Biochemist: The starting design is a 65-residue minibinder against 3-hexulose-6-phosphate synthase from Geomicrobium.

Target sequence: MKLQLALDRLDWDECFRIVYEVDEYIDIVEIGTGVIKEYGMSIVRELRKAFPHHILLADMKICDAGRHEATQAFASGADIATVMAFAPPATIQETIVTAREHGAEMMVDLLGVSERNKVEEINELQPDYLGLHVGKDEQKTGKKADSPFAFVEGMTLKKAIAGGITLETLPDVSRHQPDIVIVGSALTKATNPKQVAKEMKAILKENKNG

Starting binder: GFLMDMARKYFKSKDDDDLEEAFEAFLKENGVELDEDENVDMTEDEQIELMQKFRREYRKAKRAQ

Backbone model:
């Protein structure tokens, strides 16, 4: 299992500082959608230069103009970009084709998708990753949400899981054997991000399944 | 040197035993020679671009298998 740092709700200097602090223990640096909206591709290029050894993910959340927006991310040095599962299938397919041409990868973000048959359609397009989410604001209804892993049961695509993951919840998430665990505020808002990243990485190594 | 330090960090982050041998072959194919201290006559920016080229070519080759 790989550890992905999500850079969200941070300014430019905070992004670089956090990555430097946790560098030794993270596998993927994600540039969050909000950070991209603030700084554009310039922060992607500069993080590429500063951390040339990391896998760099641009959380573009592509919904339209799939070839163009995927090209923007990959030309700036990203290794992975995201496209929304609710985007037109032709848009998703264009991002995948673009990724193949660049030797890069696409993650389909399943946010806003609640039906298995939609996930099956996405699986047929053969992206590189499915991006799963632990429930957010909608889970305040008192309704028990199904496991996000249930929507992808039996699929062989690589899986990433995000959403409020902490040191306390990480062992339970790890039991599902995701390929990527995405952590944001539990690292970026920690008193000691390096120590938290070290502990998270240790948990993931104990449960590594190749 | 800078290139090899970057490459070894990348190899360590991957669960792929073939990466180091593939990187050595890639350097040879691209005419890149390391000196006795593993330094190369390239700027750091050129070495970053070389590493990105390797990652992308390797990924394309693995996908084609």
């Amino acid at each position: 299992m790989k550890l992905q740092l999500a850079l969200d709700r941070l300014d430019w200097d905070e992004c670089f500082r956090i990555v430097y602090e946790v560098d030794e223990y993270i596998d993927i640096v994600e540039i969050g959608t909000g950070v991209i909206k603030e700084y554009g591709m310039s922060i992607v290029r500069e993080l590429r230069k500063a951390f040339p050894h990391h896998i760099l993910l641009a959380d573009m959340k592509i919904c339209d103009a799939g070839r163009h927006e995927a090209t923007q991310a990959f030309a700036s040095g990203a290794d992975i970009a995201t496209v929304m599962a609710f985007a037109p299938p032709a848009t998703i397919q264009e991002t995948i084709v673009t990724a193949r041409e660049h030797g890069a990868e696409m993650m389909v973000d399943l946010l806003g998708v609640s039906e298995r048959n939609k996930v099956e359609e996405i699986n047929e397009l053969q992206p590189d990753y499915l991006g799963l989410h632990v429930g957010k604001d909608e889970q305040k209804t008192g309704k028990k949400a199904d496991s996000p892993f249930a929507f992808v049961e039996g699929m062989t695509l690589k899986k990433a899981i995000a959403g409020g993951i902490t040191l306390e919840t990480l062992p339970d998430v790890s039991r599902h054997q995701p390929d990527i665990v995405i952590v944001g505020s539990a690292l970026t808002k920690a008193t000691n991000p390096k120590q938290v990243a070290k502990e998270m990485k240790a948990i993931l190594k104990e449960n590594k399944n190749g | 040197g800078f290139l090899m330090d970057m490459a070894r960090k990348y190899f360590k982050s991957k669960d792929d035993d073939d990466l180091e041998e593939a990187f050595e072959a890639f350097l040879k194919e691209n005419g890149v020679e390391l000196d006795e201290d593993e330094n190369v006559d390239m700027t750091e920016d050129e070495q970053i671009e070389l590493m990105q080229k390797f990652r992308r070519e390797y990924r394309k080759a693995k996908r084609a298998q």

How does it sit?

Structural biologist: All structures and outcomes here are computed, not measured. The binder's third helix lies across several target loops and helix ends. Its I48 rests on target K49 and P52, while its R55, R56, R59, K60 and R63 hydrogen-bond to the target's backbone. Binder R55 and R63 also form salt bridges with target D79 and D128, respectively. From the first helix, M6 and K9 lean on target H53, and K14 lies near target K2. In the following loop, D15 pairs with target K208.

Biochemist: If you tried S13K and Q52R in the binder, what would you anticipate for binding?

Structural biologist: A predicted decline. S13, in the first helix, only grazes target K2 and D27, and Q52, in the third, brushes target R48, G77 and D79. The variant has no reliable placement on the target. Added positive charge near target K2 and R48 could be unwelcome, but the substitutions cannot be judged separately.

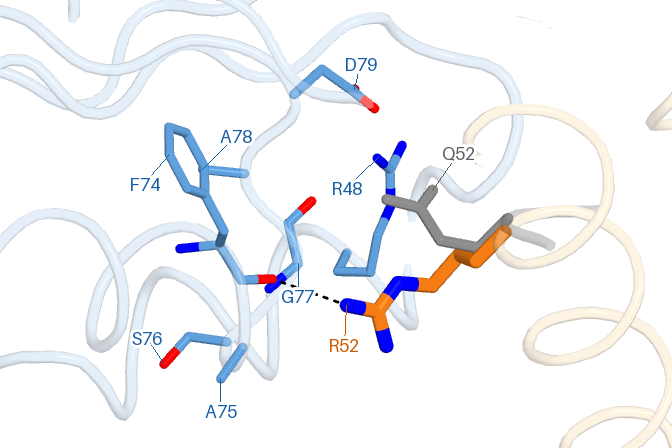
Q52R is shown near target R48, G77 and D79, with the old side chain gray, the new one orange and target residues blue. The close-ups each come from a single predicted structure, whose polar contacts are dashed; the text follows the consensus of the predictions, so the two can differ.

Biochemist: Evaluate the effect of Q52W on affinity.

Structural biologist: Predicted affinity decreases, and the bound arrangement becomes uncertain. Glutamine is flexible and polar, so a large, rigid indole may be a poor match for the target loop around G77 and D79.

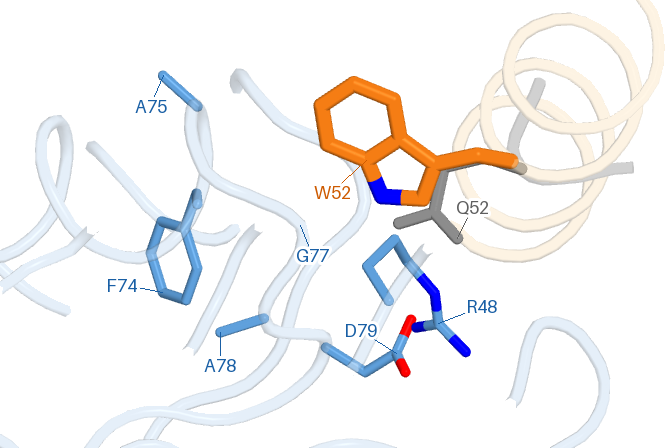
Q52W is shown with target R48, F74, G77 and D79.

Biochemist: I wonder how Q52H affects recognition of the target.

Structural biologist: Recognition is predicted to suffer, with no dependable pose to inspect. Histidine can donate and accept hydrogen bonds, as glutamine can, so polarity alone seems insufficient here. Reach and geometry may matter too.

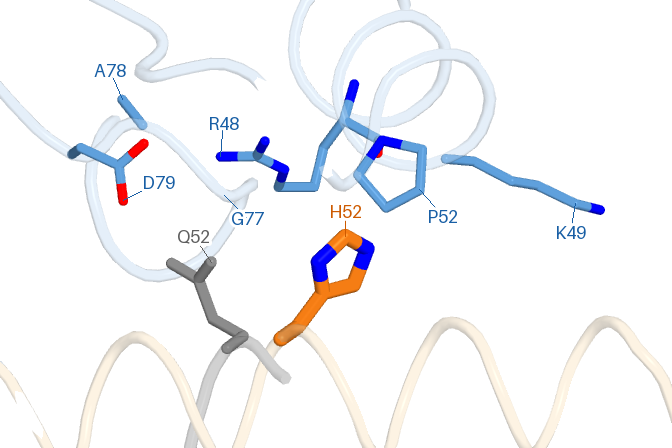
Q52H is shown with target R48, P52, G77 and D79.

Biochemist: Do K9L and D15Y bring about stronger binding than the running best?

Structural biologist: No, predicted binding weakens, so the starting design remains the running best. The substitutions replace the lysine lying against target H53 and remove the charge that pairs with target K208. The variant cannot be placed with confidence, and either change could be responsible.

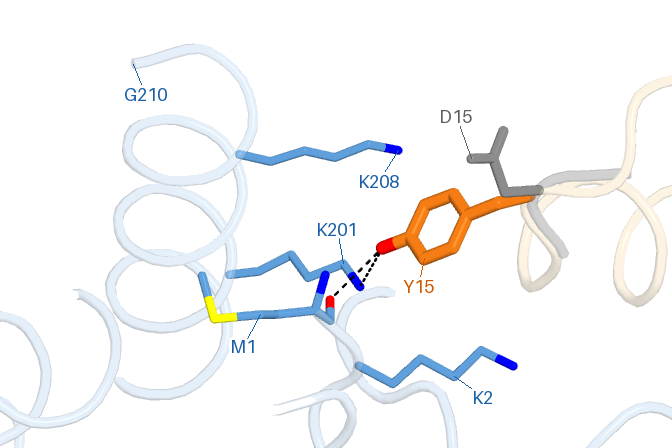
D15Y is shown with target K2, K201 and K208.

Biochemist: What would you anticipate from S13M?

Structural biologist: A predicted improvement, and this becomes the running best. Where serine hardly reached the target, M13 packs against target H53 and H54, and its backbone hydrogen-bonds to target K2. Methionine's long, flexible, nonpolar chain plausibly suits the faces of those rings. Elsewhere, binder Q52 gains a hydrogen bond to the backbone of target G77, binder R59 gains a salt bridge with target D79, and binder K14 is no longer close to target K2. Contacts with target A104 are lost, so the benefit may involve a small resettling of the whole binder.

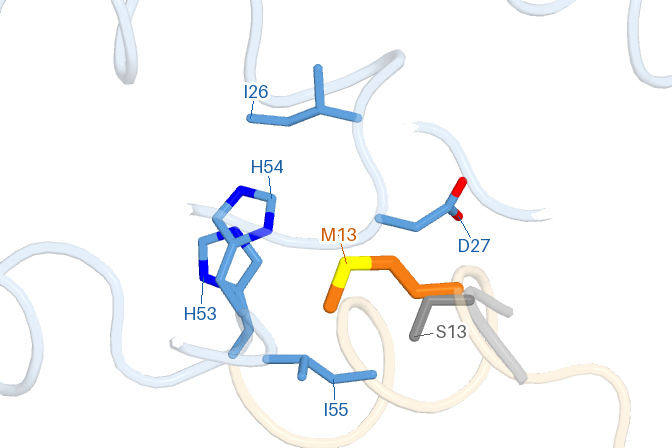
S13M is shown with target D27, H53 and H54.

Biochemist: Evaluate M13N together with R59L.

Structural biologist: Computed affinity decreases sharply. N13 only skims the target histidines that methionine covered. In the third helix, L59 still touches target G103, but cannot keep arginine's hydrogen bond to that backbone or its salt bridge with target D79. Binder Q52 also loses its bond to target G77. Both helices give something up, so neither substitution takes the blame alone.

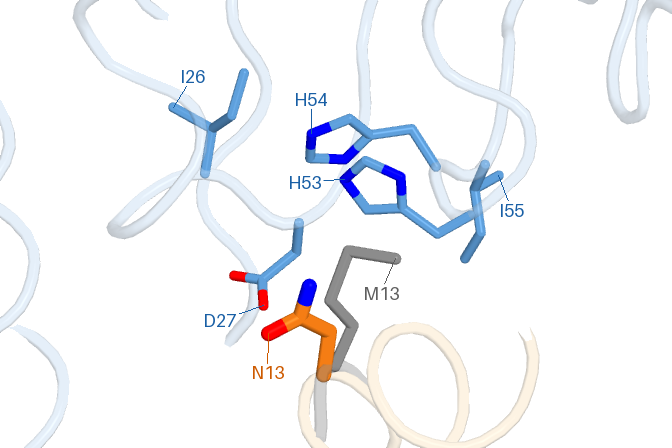
M13N is shown with target I26, D27, H53 and H54.

Biochemist: Help me understand what R56K does to recognition.

Structural biologist: Recognition is predicted to suffer badly. In the running best, R56 hydrogen-bonds to the backbone of target F74, A78 and H102 and rests on G103. Lysine keeps the charge, yet yields no trustworthy pose. The site probably needs arginine's broad guanidinium group, which can reach several carbonyl oxygens at once.

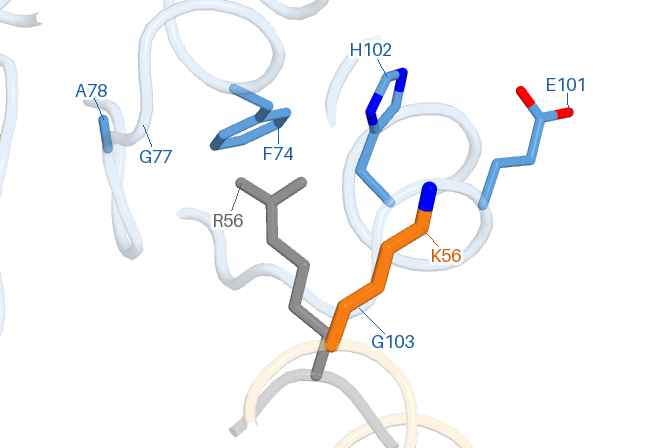
R56K is shown with target F74, A78, H102 and G103.

Biochemist: Does I48K give stronger binding than the running best?

Structural biologist: No, modelled binding weakens greatly, and the binder's position becomes unclear. Isoleucine offers a nonpolar surface to target K49 and P52. Lysine likely spoils that packing while bringing a positive charge toward target R48 and K49.

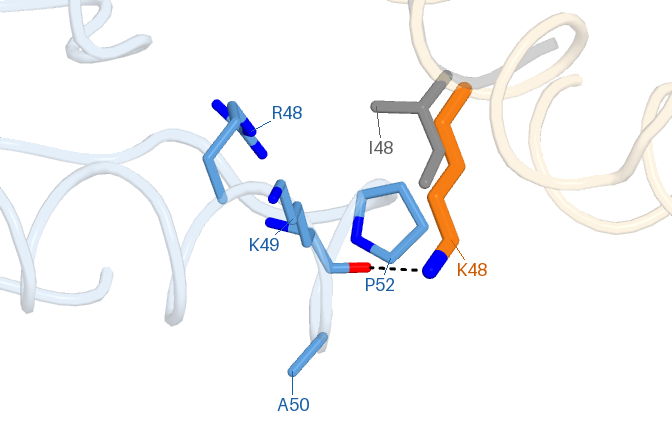
I48K is shown with target R48, K49 and P52.

Biochemist: If you tried D15E with L19M, what would you expect?

Structural biologist: An improvement in predicted binding, and both are carried forward. The contacts do not explain it. D15 had a salt bridge with target K208, which E15 only grazes in this model, and binder M13 loses its packing on target H53. Position 19, in the binder's second helix, has no lasting target contact as either residue.

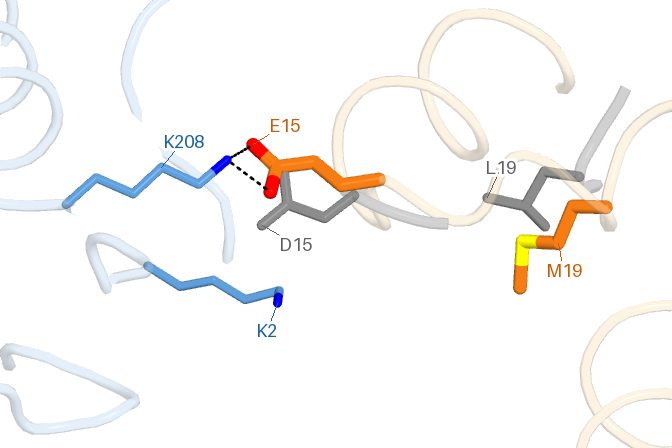
The D15E and L19M variant is shown with target K2 and K208.

Biochemist: Evaluate the effect of R55H on affinity.

Structural biologist: Predicted affinity falls steeply. Binder R55 links the backbone of target P52 with the carboxylate of target D79, despite the like charge of target R48 nearby. Histidine is shorter and mostly neutral, so it probably cannot span those partners, though there is no reliable pose to confirm that.

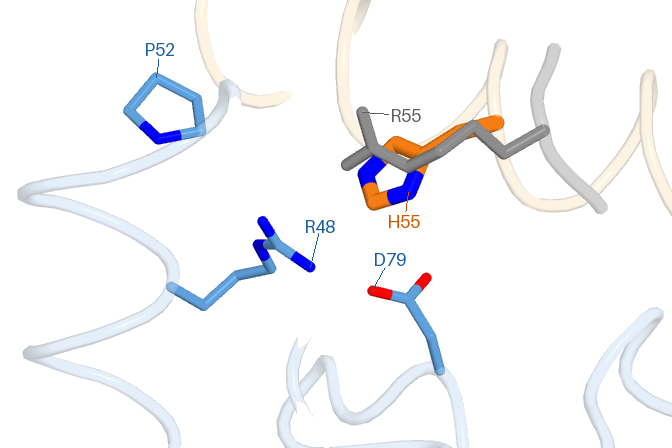
R55H is shown with target R48, P52 and D79.

Biochemist: I wonder how recognition responds to R55Y with R63F.

Structural biologist: It suffers severely in the prediction, and no convincing complex emerges. Aromatic rings offer packing surface, but cannot replace the arginines' salt bridges with target D79 and D128. That fits the histidine result at binder position 55, although each substitution's share is unknown.

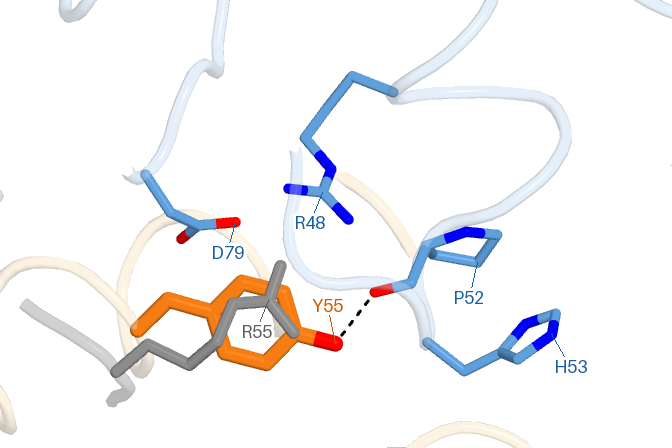
R55Y is shown with target R48, P52, H53 and D79.

Biochemist: Does Q52S bring about stronger binding?

Structural biologist: No, binding is expected to weaken greatly, and the pose is unresolved. In the running best, Q52 hydrogen-bonds to the backbone of target G77, which serine is probably too short to reach. Since arginine, tryptophan and histidine also lost ground in the starting design, the position seems to favor glutamine's particular length and amide group.

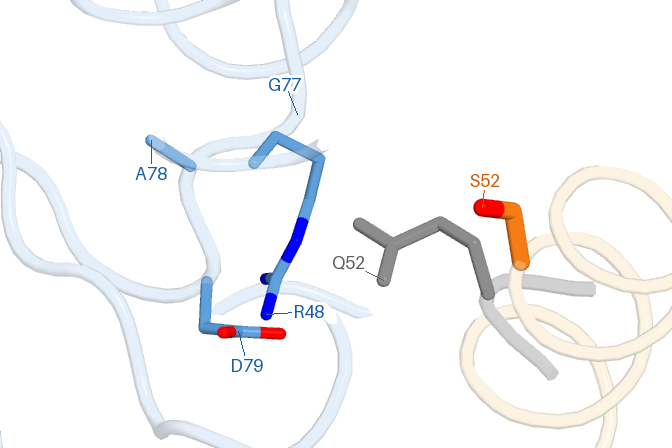
Q52S is shown with target R48, G77, A78 and D79.

Biochemist: What outcome would you anticipate for K14E?

Structural biologist: A predicted improvement, making this the running best. K14, at the end of the first helix, merely brushed target I55, whereas E14 forms a salt bridge with target K2. The likely reason is charge complementarity: a lysine that contributed little gives way to an acid that can pair with the target's lysine.

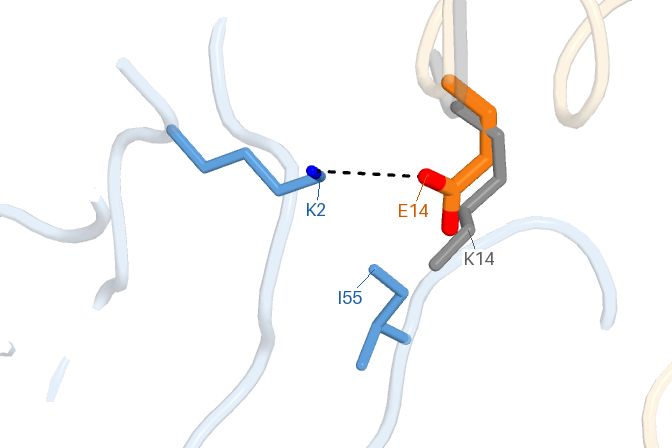
K14E is shown with target K2 and I55.

Biochemist: Evaluate E15D combined with E38G.

Structural biologist: There is no discernible effect on predicted affinity, and neither is kept. In the current running best, E15 does form a salt bridge with target K208, and D15 preserves it. Binder position 38 sits in a loop and makes no persistent contact with the target before or after.

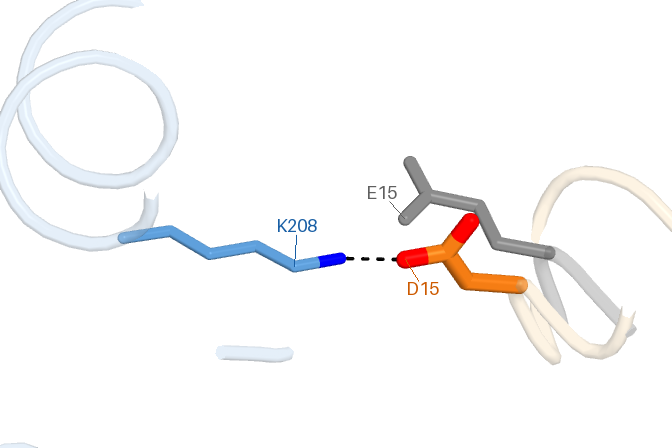
E15D is shown with target K208.

Biochemist: And how does E15D alone affect recognition?

Structural biologist: Predicted recognition looks essentially the same, so E15 stays. Either acid reaches target K208, and new packing of binder Y10 against target H54 brings no evident benefit. In this background, the length of the acidic side chain seems to matter little.

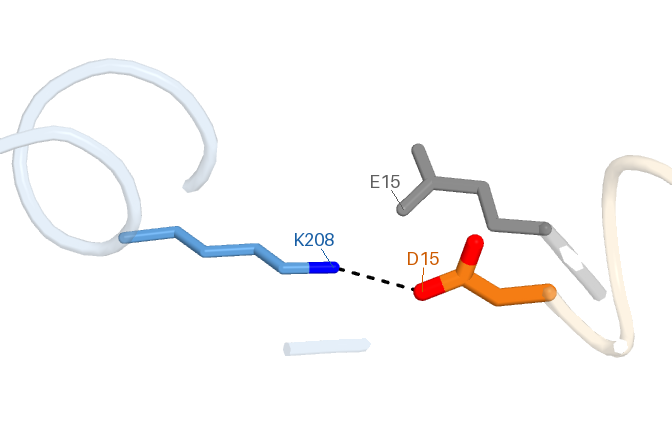
E15D is shown beside target K208.

Biochemist: Does R63N give stronger binding than the running best?

Structural biologist: No, computed binding weakens. Near the end of the third helix, N63 still touches target R100, but loses the salt bridge with target D128 and the hydrogen bond to the backbone of target A104. Binder R59 also loses its hydrogen bond to target G103. Those interactions apparently outweigh any relief from removing a positive charge beside target R100.

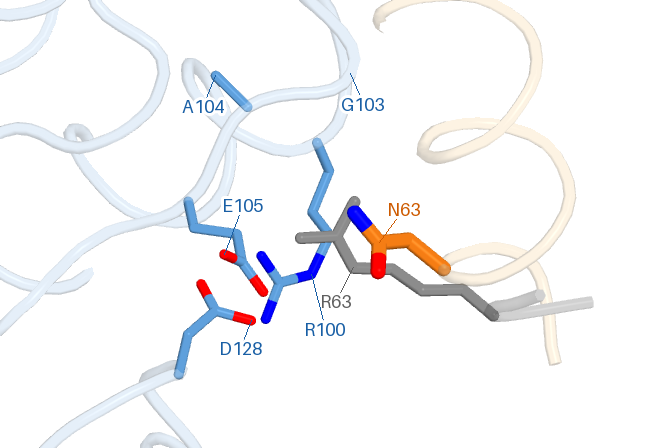
R63N is shown with target R100, A104 and D128.

Biochemist: If you tried R56E, what would you anticipate?

Structural biologist: A large predicted decline. E56 stays against target H102, but the hydrogen bonds to the backbone of target F74 and A78 disappear, as does the one from binder Q52 to target G77. A carboxylate cannot donate to carbonyl oxygens and is probably repelled by them.

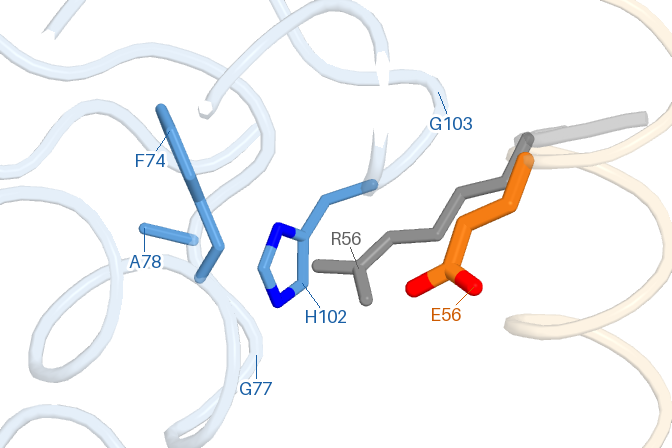
R56E is shown with target F74, G77, A78 and H102.

Biochemist: Evaluate the effect of R56V on affinity.

Structural biologist: Modelled affinity decreases sharply. Valine also keeps contact with target H102 while the bonds to target F74, A78 and G77 vanish. New packing by binder Y10 and K60 does not compensate. With positive, negative and nonpolar replacements all faring far worse, arginine's reach and hydrogen-bonding geometry are the likely requirement.

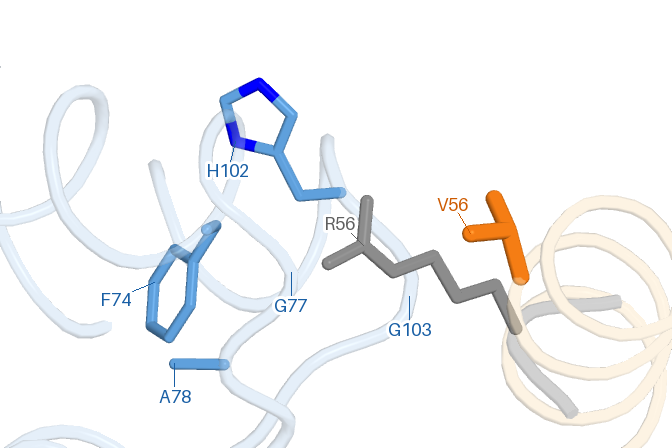
R56V is shown with target F74, A78, H102 and G103.

Biochemist: Which design is best overall?

Structural biologist: The one carrying S13M, K14E, D15E and L19M. It is predicted to bind far better than the start, with a confidently modelled interface.

Final binder: GFLMDMARKYFKMEEDDDMEEAFEAFLKENGVELDEDENVDMTEDEQIELMQKFRREYRKAKRAQ

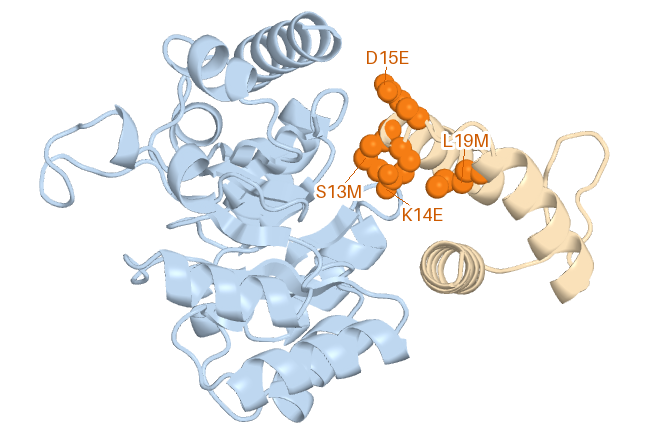
The whole final complex is shown with the target pale blue, the binder pale orange and the side chains that differ from the start as orange spheres.

Biochemist: So what does this target want from a binder?

Structural biologist: The predictions favor a third helix that donates hydrogen bonds to exposed target backbone and pairs with nearby acids. That means glutamine at 52 for target G77, and arginine at 55 for target P52 and D79, at 56 for target F74 and A78, and at 63 for target A104 and D128. Binder R59 fits the same pattern at target D79 and G103, though it is never changed alone.

They also favor nonpolar packing, with isoleucine at 48 against target K49 and P52 and methionine at 13 against target H53 and H54. Acids suit the target's lysines: glutamate at binder position 14 for K2, and either acid at 15 for K208.

The changes to avoid are a lysine at binder position 48, a bulkier or shorter residue at 52, and replacement of the interface arginines. At 56, even keeping the charge with lysine is predicted to cost a great deal.